Designing an antibody Fv against a molybdopterin synthase subunit

The target is the molybdopterin synthase sulfur carrier subunit from Lewinellaceae.

Target sequence: MEKITLLCFGVARDITGAGNVSLHLRPRPSVADVRQQLIADYPAFGELVSFAIARNEEYADPDEVVENGDVLAIIPPVSGG

Starting Fv, numbered sequentially along each chain: VH: EVQLVESGGGLVQPGRSLRLSCAASGFTFSSYSMNWVRQAPGKGLEWVSGISHDGSRTSYADSVQGRFTISRDNGKNSLYLQMNSLRAEDTALYFCAKEGGGVASLFALDVWGQGTMVTVSS VL: QSELTQPRSVSGSPGQSVTISCTGSSSNPYLMVFVHWYQQHPGKAPKLLISGKNKRASGVPDRFSGSKSGNTASLTISGLQAEDEADYYCQSLDFEADVLVFGTGTDVTVL

Structure prediction before any mutation:
Amino acid sequence: MEKITLLCFGVARDITGAGNVSLHLRPRPSVADVRQQLIADYPAFGELVSFAIARNEEYADPDEVVENGDVLAIIPPVSGG
Amino acid sequence: EVQLVESGGGLVQPGRSLRLSCAASGFTFSSYSMNWVRQAPGKGLEWVSGISHDGSRTSYADSVQGRFTISRDNGKNSLYLQMNSLRAEDTALYFCAKEGGGVASLFALDVWGQGTMVTVSS
Amino acid sequence: QSELTQPRSVSGSPGQSVTISCTGSSSNPYLMVFVHWYQQHPGKAPKLLISGKNKRASGVPDRFSGSKSGNTASLTISGLQAEDEADYYCQSLDFEADVLVFGTGTDVTVL
Repeated sequence: MEKITLLCFGVARDITGAGNVSLHLRPRPSVADVRQQLIADYPAFGELVSFAIARNEEYADPDEVVENGDVLAIIPPVSGG
Repeated sequence: EVQLVESGGGLVQPGRSLRLSCAASGFTFSSYSMNWVRQAPGKGLEWVSGISHDGSRTSYADSVQGRFTISRDNGKNSLYLQMNSLRAEDTALYFCAKEGGGVASLFALDVWGQGTMVTVSS
Repeated sequence: QSELTQPRSVSGSPGQSVTISCTGSSSNPYLMVFVHWYQQHPGKAPKLLISGKNKRASGVPDRFSGSKSGNTASLTISGLQAEDEADYYCQSLDFEADVLVFGTGTDVTVL
């Protein structure tokens, strides 16, 4: 199992109660796997209109593989921006 | 053209209150988080307070917590800073600043006003 | 509150390169995740120069570049010009405290 940490701000911080959260997944998970596990651990994310995962300061595609040392962030819904 | 124009600065005595305003134009104000940043004469930049796009989340520097209140009126495209119990160390040029959009610009302040000067002196 | 430490001043001759460091405390492992850079000329408002790793704001020449390693971010000005004489600040988000943090500032002098 691999520990994956995501940074939390805005509504994501409200949902998790912290500035970061850790998920445990099999090695080399996809971003889609991370998203799915996040919703499993924190069901309130499934109730958002949308949210994205950023990987290394860029929006990540669902099929991207998370590498060791990557920095992930939960990007809550924003308009206009 | 994106513009931020601060007003409401002035000379006040310690312990008094002052309310700063920032008028925004040239962008969809209600889509962006906003911040106040101050700079004491001859000193560096100090973040003061931030407010989310819908006003539901606010944050404050320790130095102003409990004394200052940030607010916004999205119907008027305006940001405010209510400053109570002013102290000499609050003397500074106060800037209104807009957060950027996009992941690479997260928490970056991409547009700034020219500032309004607050002087707290006996 | 966390602090971002910068050298007080750096200087260089026209055409040289200068580098400004911005260092966060190692006790806050997420302080240096998103780091931005601002330029401030005397009497003017700050201007966003570089956001994140190395995204230049509109109108910023490519002689300004950013990099990051560990708990240190760096701004490099290559081909230093007279108009680069200004104060420079880094800035981040402290995720633990949910606040923005500015660096201590660096005065760049062109000799």

All structures and binding effects here come from computation rather than measurement.

1. In the starting design, our initial reference, heavy-chain Leu106 rests against target Phe9, and light-chain Val33 against target Leu7 and Val71. Do Leu106→Trp and Val33→Leu make the association less stable? Result: Yes, it is predicted to be far less stable, so the reference stands. No reliable bound structure emerges. Either larger side chain might crowd this hydrophobic patch.

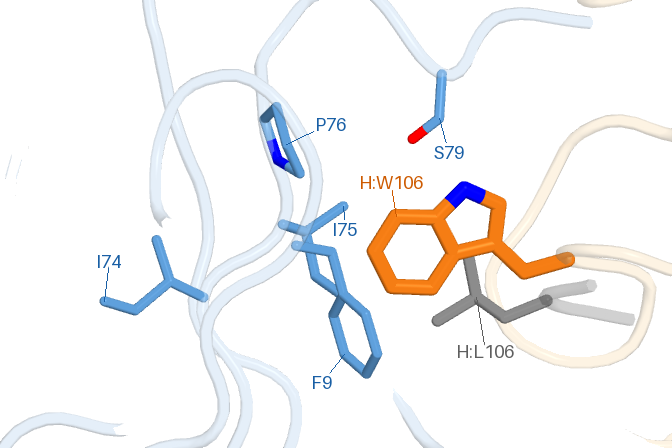
Heavy-chain Leu106→Trp, with the old side chain gray, the new one orange, and target Phe9, Ile74, Ile75, Pro76 and Ser79 blue. In every panel, a dashed line is a polar contact in that particular model; the text goes by what most predictions agree on, which may be fewer bonds.

2. Light-chain Lys53 makes a backbone hydrogen bond to target Glu57. Does Lys53→Asn reduce affinity? Result: Yes, predicted affinity falls, and the mutation is dropped. The variant cannot be placed with confidence, but a positive charge plausibly suits this acidic loop better than a short, neutral amide.

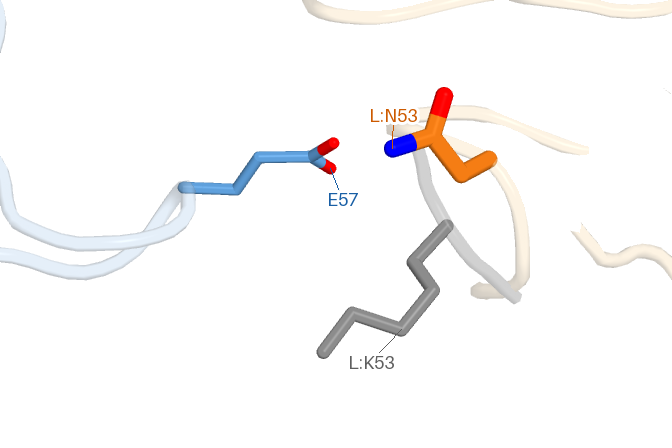
Light-chain Lys53→Asn, overlaid on the reference pose beside target Glu57.

3. Heavy-chain Val103 contacts target Ala54, Glu57, Glu58 and Tyr59. Light-chain Glu96 hydrogen-bonds to target Asn20 and has a backbone bond to target Arg13. Do Val103→Phe and Glu96→Asp impair binding? Result: Yes, modelled binding is impaired, and neither is kept. Phe103 additionally reaches target Ile75, but Asp96 loses Asn20, and light-chain Phe34 leaves target Glu57. The shorter acid, the bulkier ring or both could be responsible.

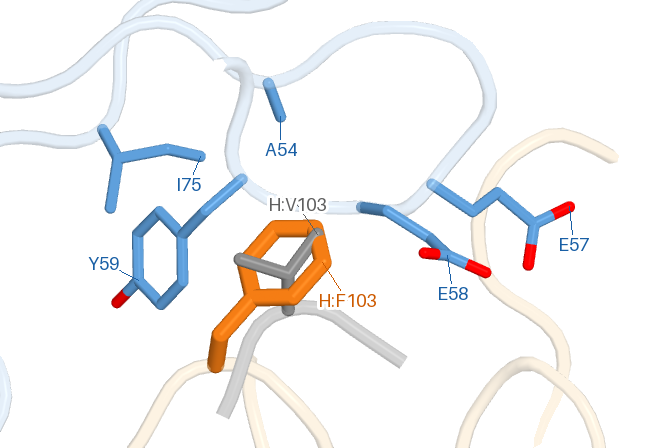
Heavy-chain Val103→Phe among target Ala54, Glu57, Glu58, Tyr59 and Ile75.

4. Heavy-chain Val103 lies against the target's Glu57–Tyr59 loop, and light-chain Val33 against target Leu7 and Val71. How would Val103→Gly and Val33→Ile change the interaction? Result: They are predicted to weaken it greatly and are discarded. There is no dependable pose to inspect. Glycine probably forfeits the valine's packing and loosens the antibody loop, though isoleucine may also contribute.

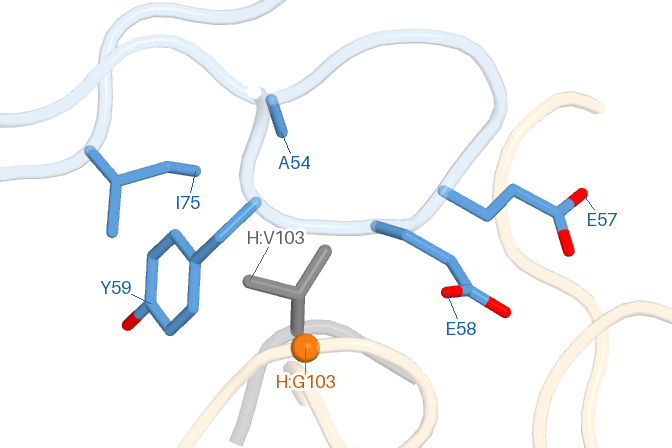
Heavy-chain Val103→Gly with target Ala54, Glu57–Tyr59 and Ile75.

5. Light-chain Ala97 only grazes target Arg13. Does Ala97→Arg make the association less stable? Result: No, computed stability is about the same, and alanine stays. Arginine makes equally marginal contact, suggesting that this side chain lies largely outside the interface.

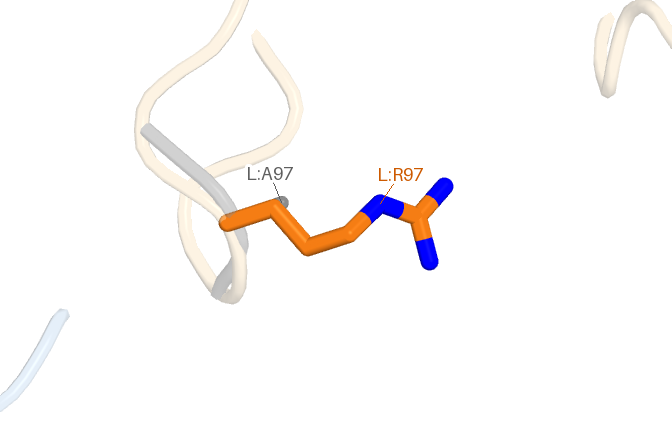
Light-chain Ala97→Arg, with no target residue near enough to show.

6. Heavy-chain Phe107 meets target Phe9, while light-chain Gly52 scarcely reaches target Glu57. Do Phe107→Tyr and Gly52→Ser reduce affinity? Result: No, predicted affinity stays much as it is, so the reference is unchanged. Tyr107 retains Phe9, and Ser52 hydrogen-bonds to Glu57. Among other shifts, light-chain Leu93 gains contact with Phe9 while heavy-chain Leu106 loses it. Gains and losses may cancel.

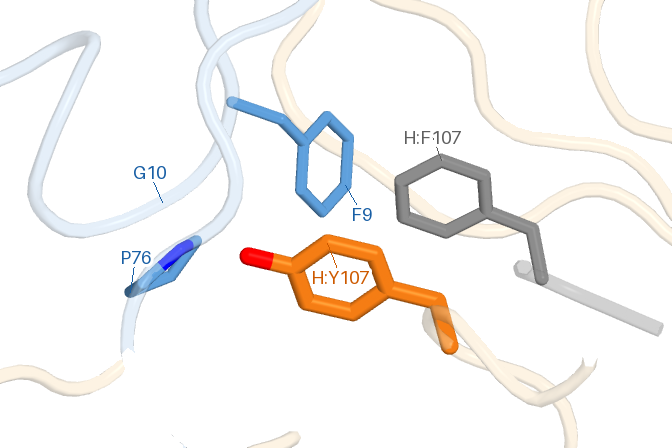
Heavy-chain Phe107→Tyr near target Phe9, Gly10 and Pro76.

7. Light-chain Phe34 leans against target Glu57. Does Phe34→His impair binding? Result: Yes, predicted binding is severely impaired, and phenylalanine stays. Modelling yields no trustworthy arrangement. The smaller, more polar ring may fill the space near target Phe9 and Ala73 poorly.

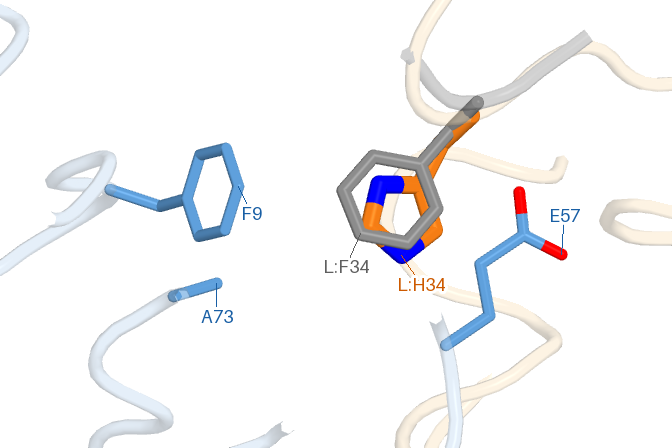
Light-chain Phe34→His with target Phe9, Glu57 and Ala73.

8. Heavy-chain Arg57 touches target Gly10 and forms a salt bridge with target Asp14, while heavy-chain Val103 meets the target's Glu57–Tyr59 loop. How would Arg57→Leu and Val103→Glu change the interaction? Result: They are expected to weaken it sharply, and both are dropped. The bound geometry is uncertain. Removing a salt bridge and putting an acid beside target glutamates are both plausible costs.

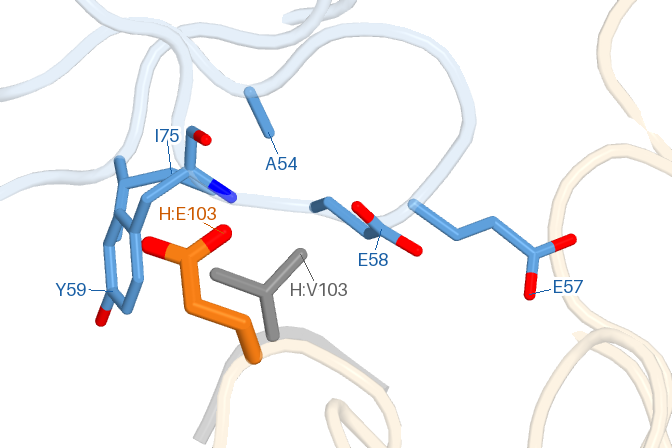
Heavy-chain Val103→Glu, overlaid on the reference pose by target Ala54, Glu57–Tyr59 and Ile75.

9. Heavy-chain Ser31 brushes target Ser79 and Gly80. Does Ser31→Thr make the association less stable? Result: No, modelled stability is about the same, and serine is retained. Threonine has no lasting contact with the target, so the original touch probably contributes little.

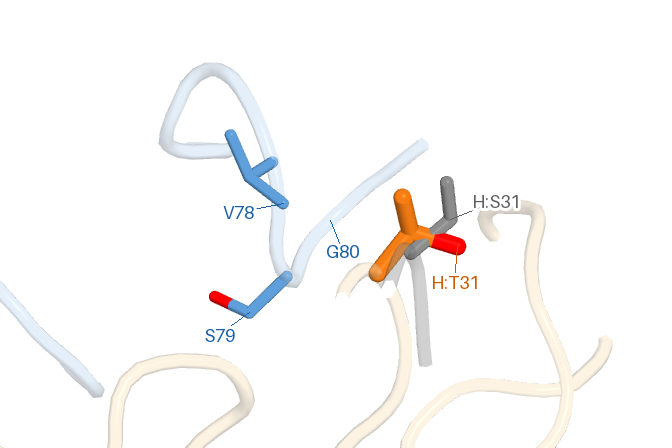
Heavy-chain Ser31→Thr beside target Val78, Ser79 and Gly80.

10. Heavy-chain Arg57 engages target Gly10 and Asp14, and light-chain Tyr30 rests on target Leu7. Do Arg57→Leu and Tyr30→Phe reduce affinity? Result: Yes, computed affinity drops steeply, and the reference stands. No convincing complex emerges. Both variants containing Arg57→Leu fare badly, which casts suspicion on the lost salt bridge, although neither tests that mutation alone.

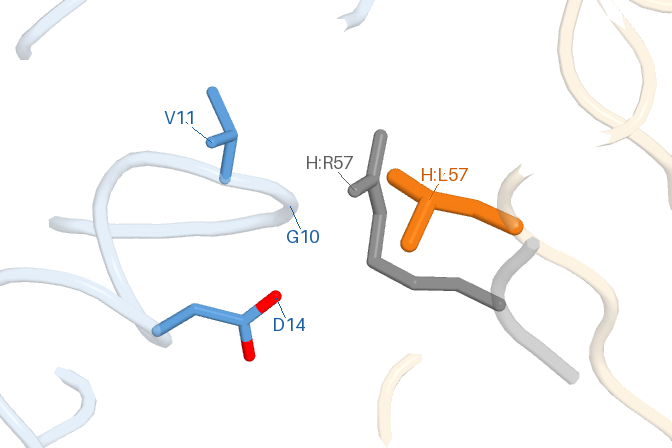
Heavy-chain Arg57→Leu near target Gly10, Val11 and Asp14.

11. Heavy-chain Gly101 makes glancing contact with the target's terminal Gly81. Does Gly101→Thr impair binding? Result: No, it improves predicted binding, and this variant becomes the reference. Threonine only skims target Ser79 and Gly80, so contacts do not explain the gain. Replacing a flexible glycine might steady the CDR-H3 loop.

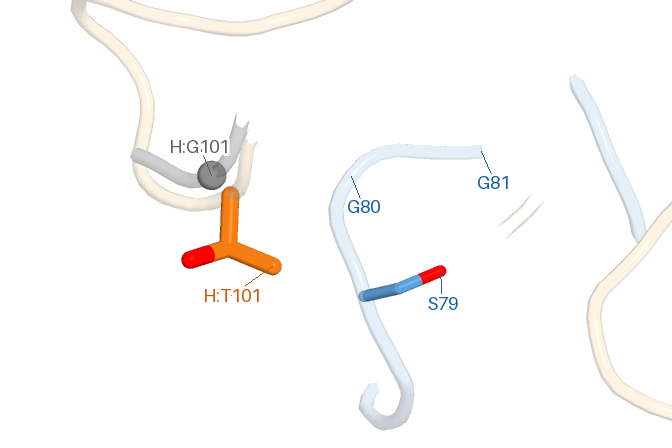
Heavy-chain Gly101→Thr beside target Ser79, Gly80 and Gly81.

12. Heavy-chain Ser33 has no persistent contact with the target. How would Ser33→Lys change the interaction? Result: It is predicted to strengthen it, and Lys33 joins heavy-chain Thr101 in the reference. The longer side chain reaches target Gly81. Its positive charge may suit the terminal carboxylate, though the model shows packing rather than a salt bridge.

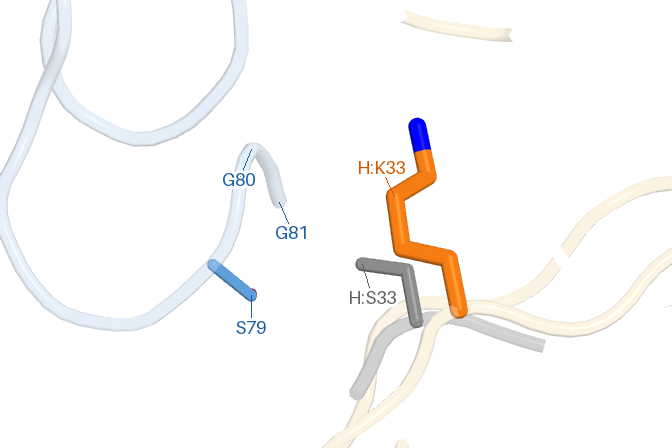
Heavy-chain Ser33→Lys with target Ser79, Gly80 and Gly81.

13. Light-chain Asp98 sits against target Arg13. Does Asp98→Glu make the association less stable? Result: Yes, computed stability falls, so aspartate stays. Glu98 adds a salt bridge to Arg13, and the light chain gains contacts with target Val71 and Glu57, but heavy-chain Lys33 loses target Gly81. The longer acid may shift the binder at a cost the new contacts cannot repay.

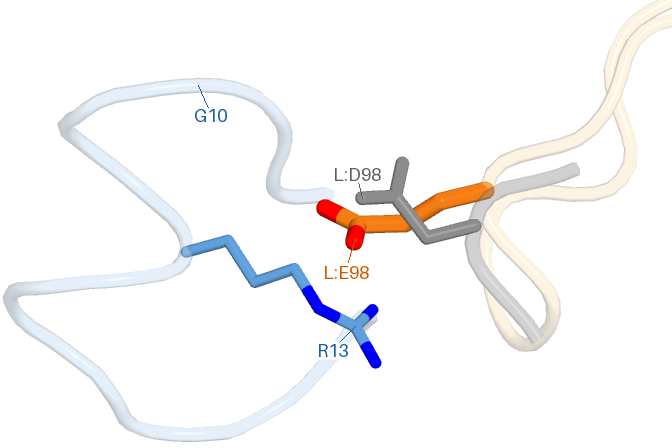
Light-chain Asp98→Glu near target Gly10 and Arg13.

14. In the current reference, heavy-chain Val103 nestles against target Glu57, Glu58 and Tyr59. Does Val103→Thr reduce affinity? Result: Yes, it greatly reduces predicted affinity, and valine is kept. Threonine still touches Glu58 and Tyr59 and hydrogen-bonds to the Glu57 backbone, while heavy-chain Lys33 loses target Gly81. Since valine and threonine are similar in size, polarity is the likely problem: the new bond may not compensate for taking a hydroxyl out of water.

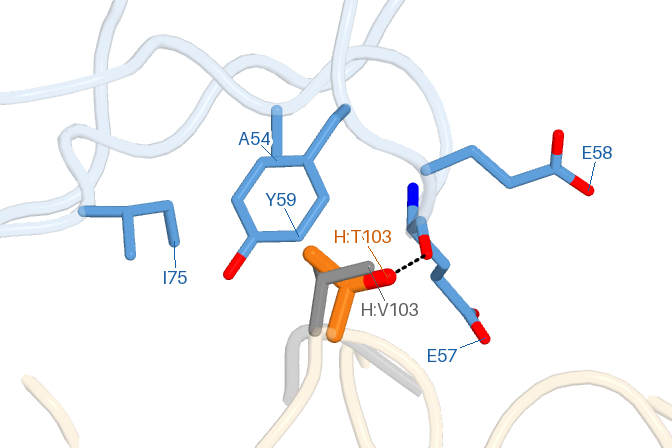
Heavy-chain Val103→Thr among target Ala54, Glu57–Tyr59 and Ile75.

15. Light-chain Leu93 makes no consistent target contact, and light-chain Glu96 now has only its backbone hydrogen bond to target Arg13. Do Leu93→Phe and Glu96→Asn impair binding? Result: No, modelled binding improves, and both enter the reference. Phe93 meets target Phe9, and Asn96 keeps the backbone bond. Light-chain Asp98 gains a salt bridge to Arg13, while heavy-chain His53 loses target Val78. Aromatic packing and the new charge pairing may both help, but neither mutation can be credited alone.

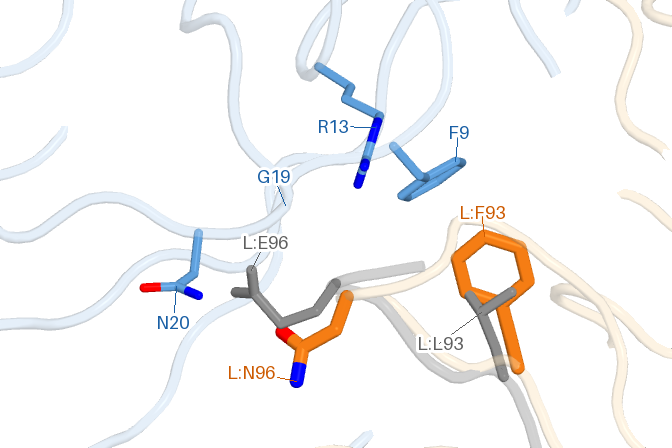
Light-chain Glu96→Asn and Leu93→Phe with target Phe9, Arg13, Gly19 and Asn20.

The best design carries heavy-chain Ser33→Lys and Gly101→Thr with light-chain Leu93→Phe and Glu96→Asn. It is predicted to bind far better than the starting Fv, and its interface is modelled with confidence.

Final sequence: VH: EVQLVESGGGLVQPGRSLRLSCAASGFTFSSYKMNWVRQAPGKGLEWVSGISHDGSRTSYADSVQGRFTISRDNGKNSLYLQMNSLRAEDTALYFCAKEGTGVASLFALDVWGQGTMVTVSS VL: QSELTQPRSVSGSPGQSVTISCTGSSSNPYLMVFVHWYQQHPGKAPKLLISGKNKRASGVPDRFSGSKSGNTASLTISGLQAEDEADYYCQSFDFNADVLVFGTGTDVTVL

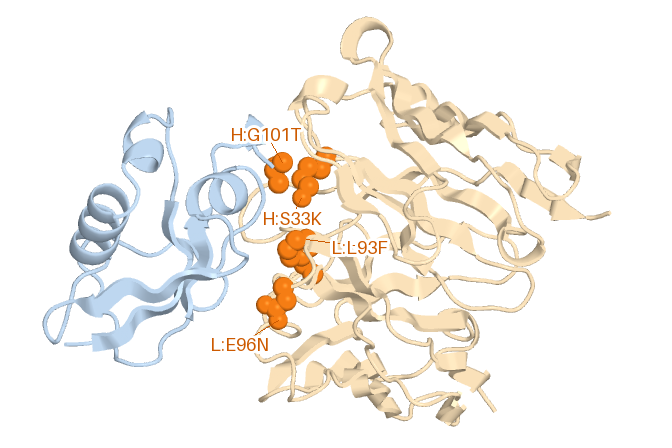
The final complex, with the target pale blue, the binder pale orange, and side chains that differ from the start as orange spheres.

The predictions favor hydrophobic, often aromatic, cover for target Leu7 and Phe9. Light-chain Tyr30, Val33, Phe93 and Phe95 supply it, together with heavy-chain Leu106 and Phe107. At the target's Glu57–Tyr59 loop, they favor a compact, nonpolar valine at heavy-chain 103, phenylalanine at light-chain 34, and positive charge from light-chain Lys53 and Lys68, the latter forming a salt bridge with Glu57.

Elsewhere, the favored design matches charges, pairing heavy-chain Arg57 with target Asp14 and light-chain Asp98 with target Arg13, which also receives backbone hydrogen bonds from light-chain 95 and 96. Near the target's tail, the predictions prefer lysine at heavy-chain 33 and threonine over glycine at heavy-chain 101.

They argue against a polar residue at heavy-chain 103, and against histidine at 34, asparagine at 53 or a longer acid at 98 in the light chain. Resizing heavy-chain Val103, enlarging heavy-chain Leu106 or light-chain Val33, and replacing heavy-chain Arg57 also look risky, though that evidence comes only from paired mutations. An added hydrogen bond or salt bridge does not by itself ensure better predicted binding.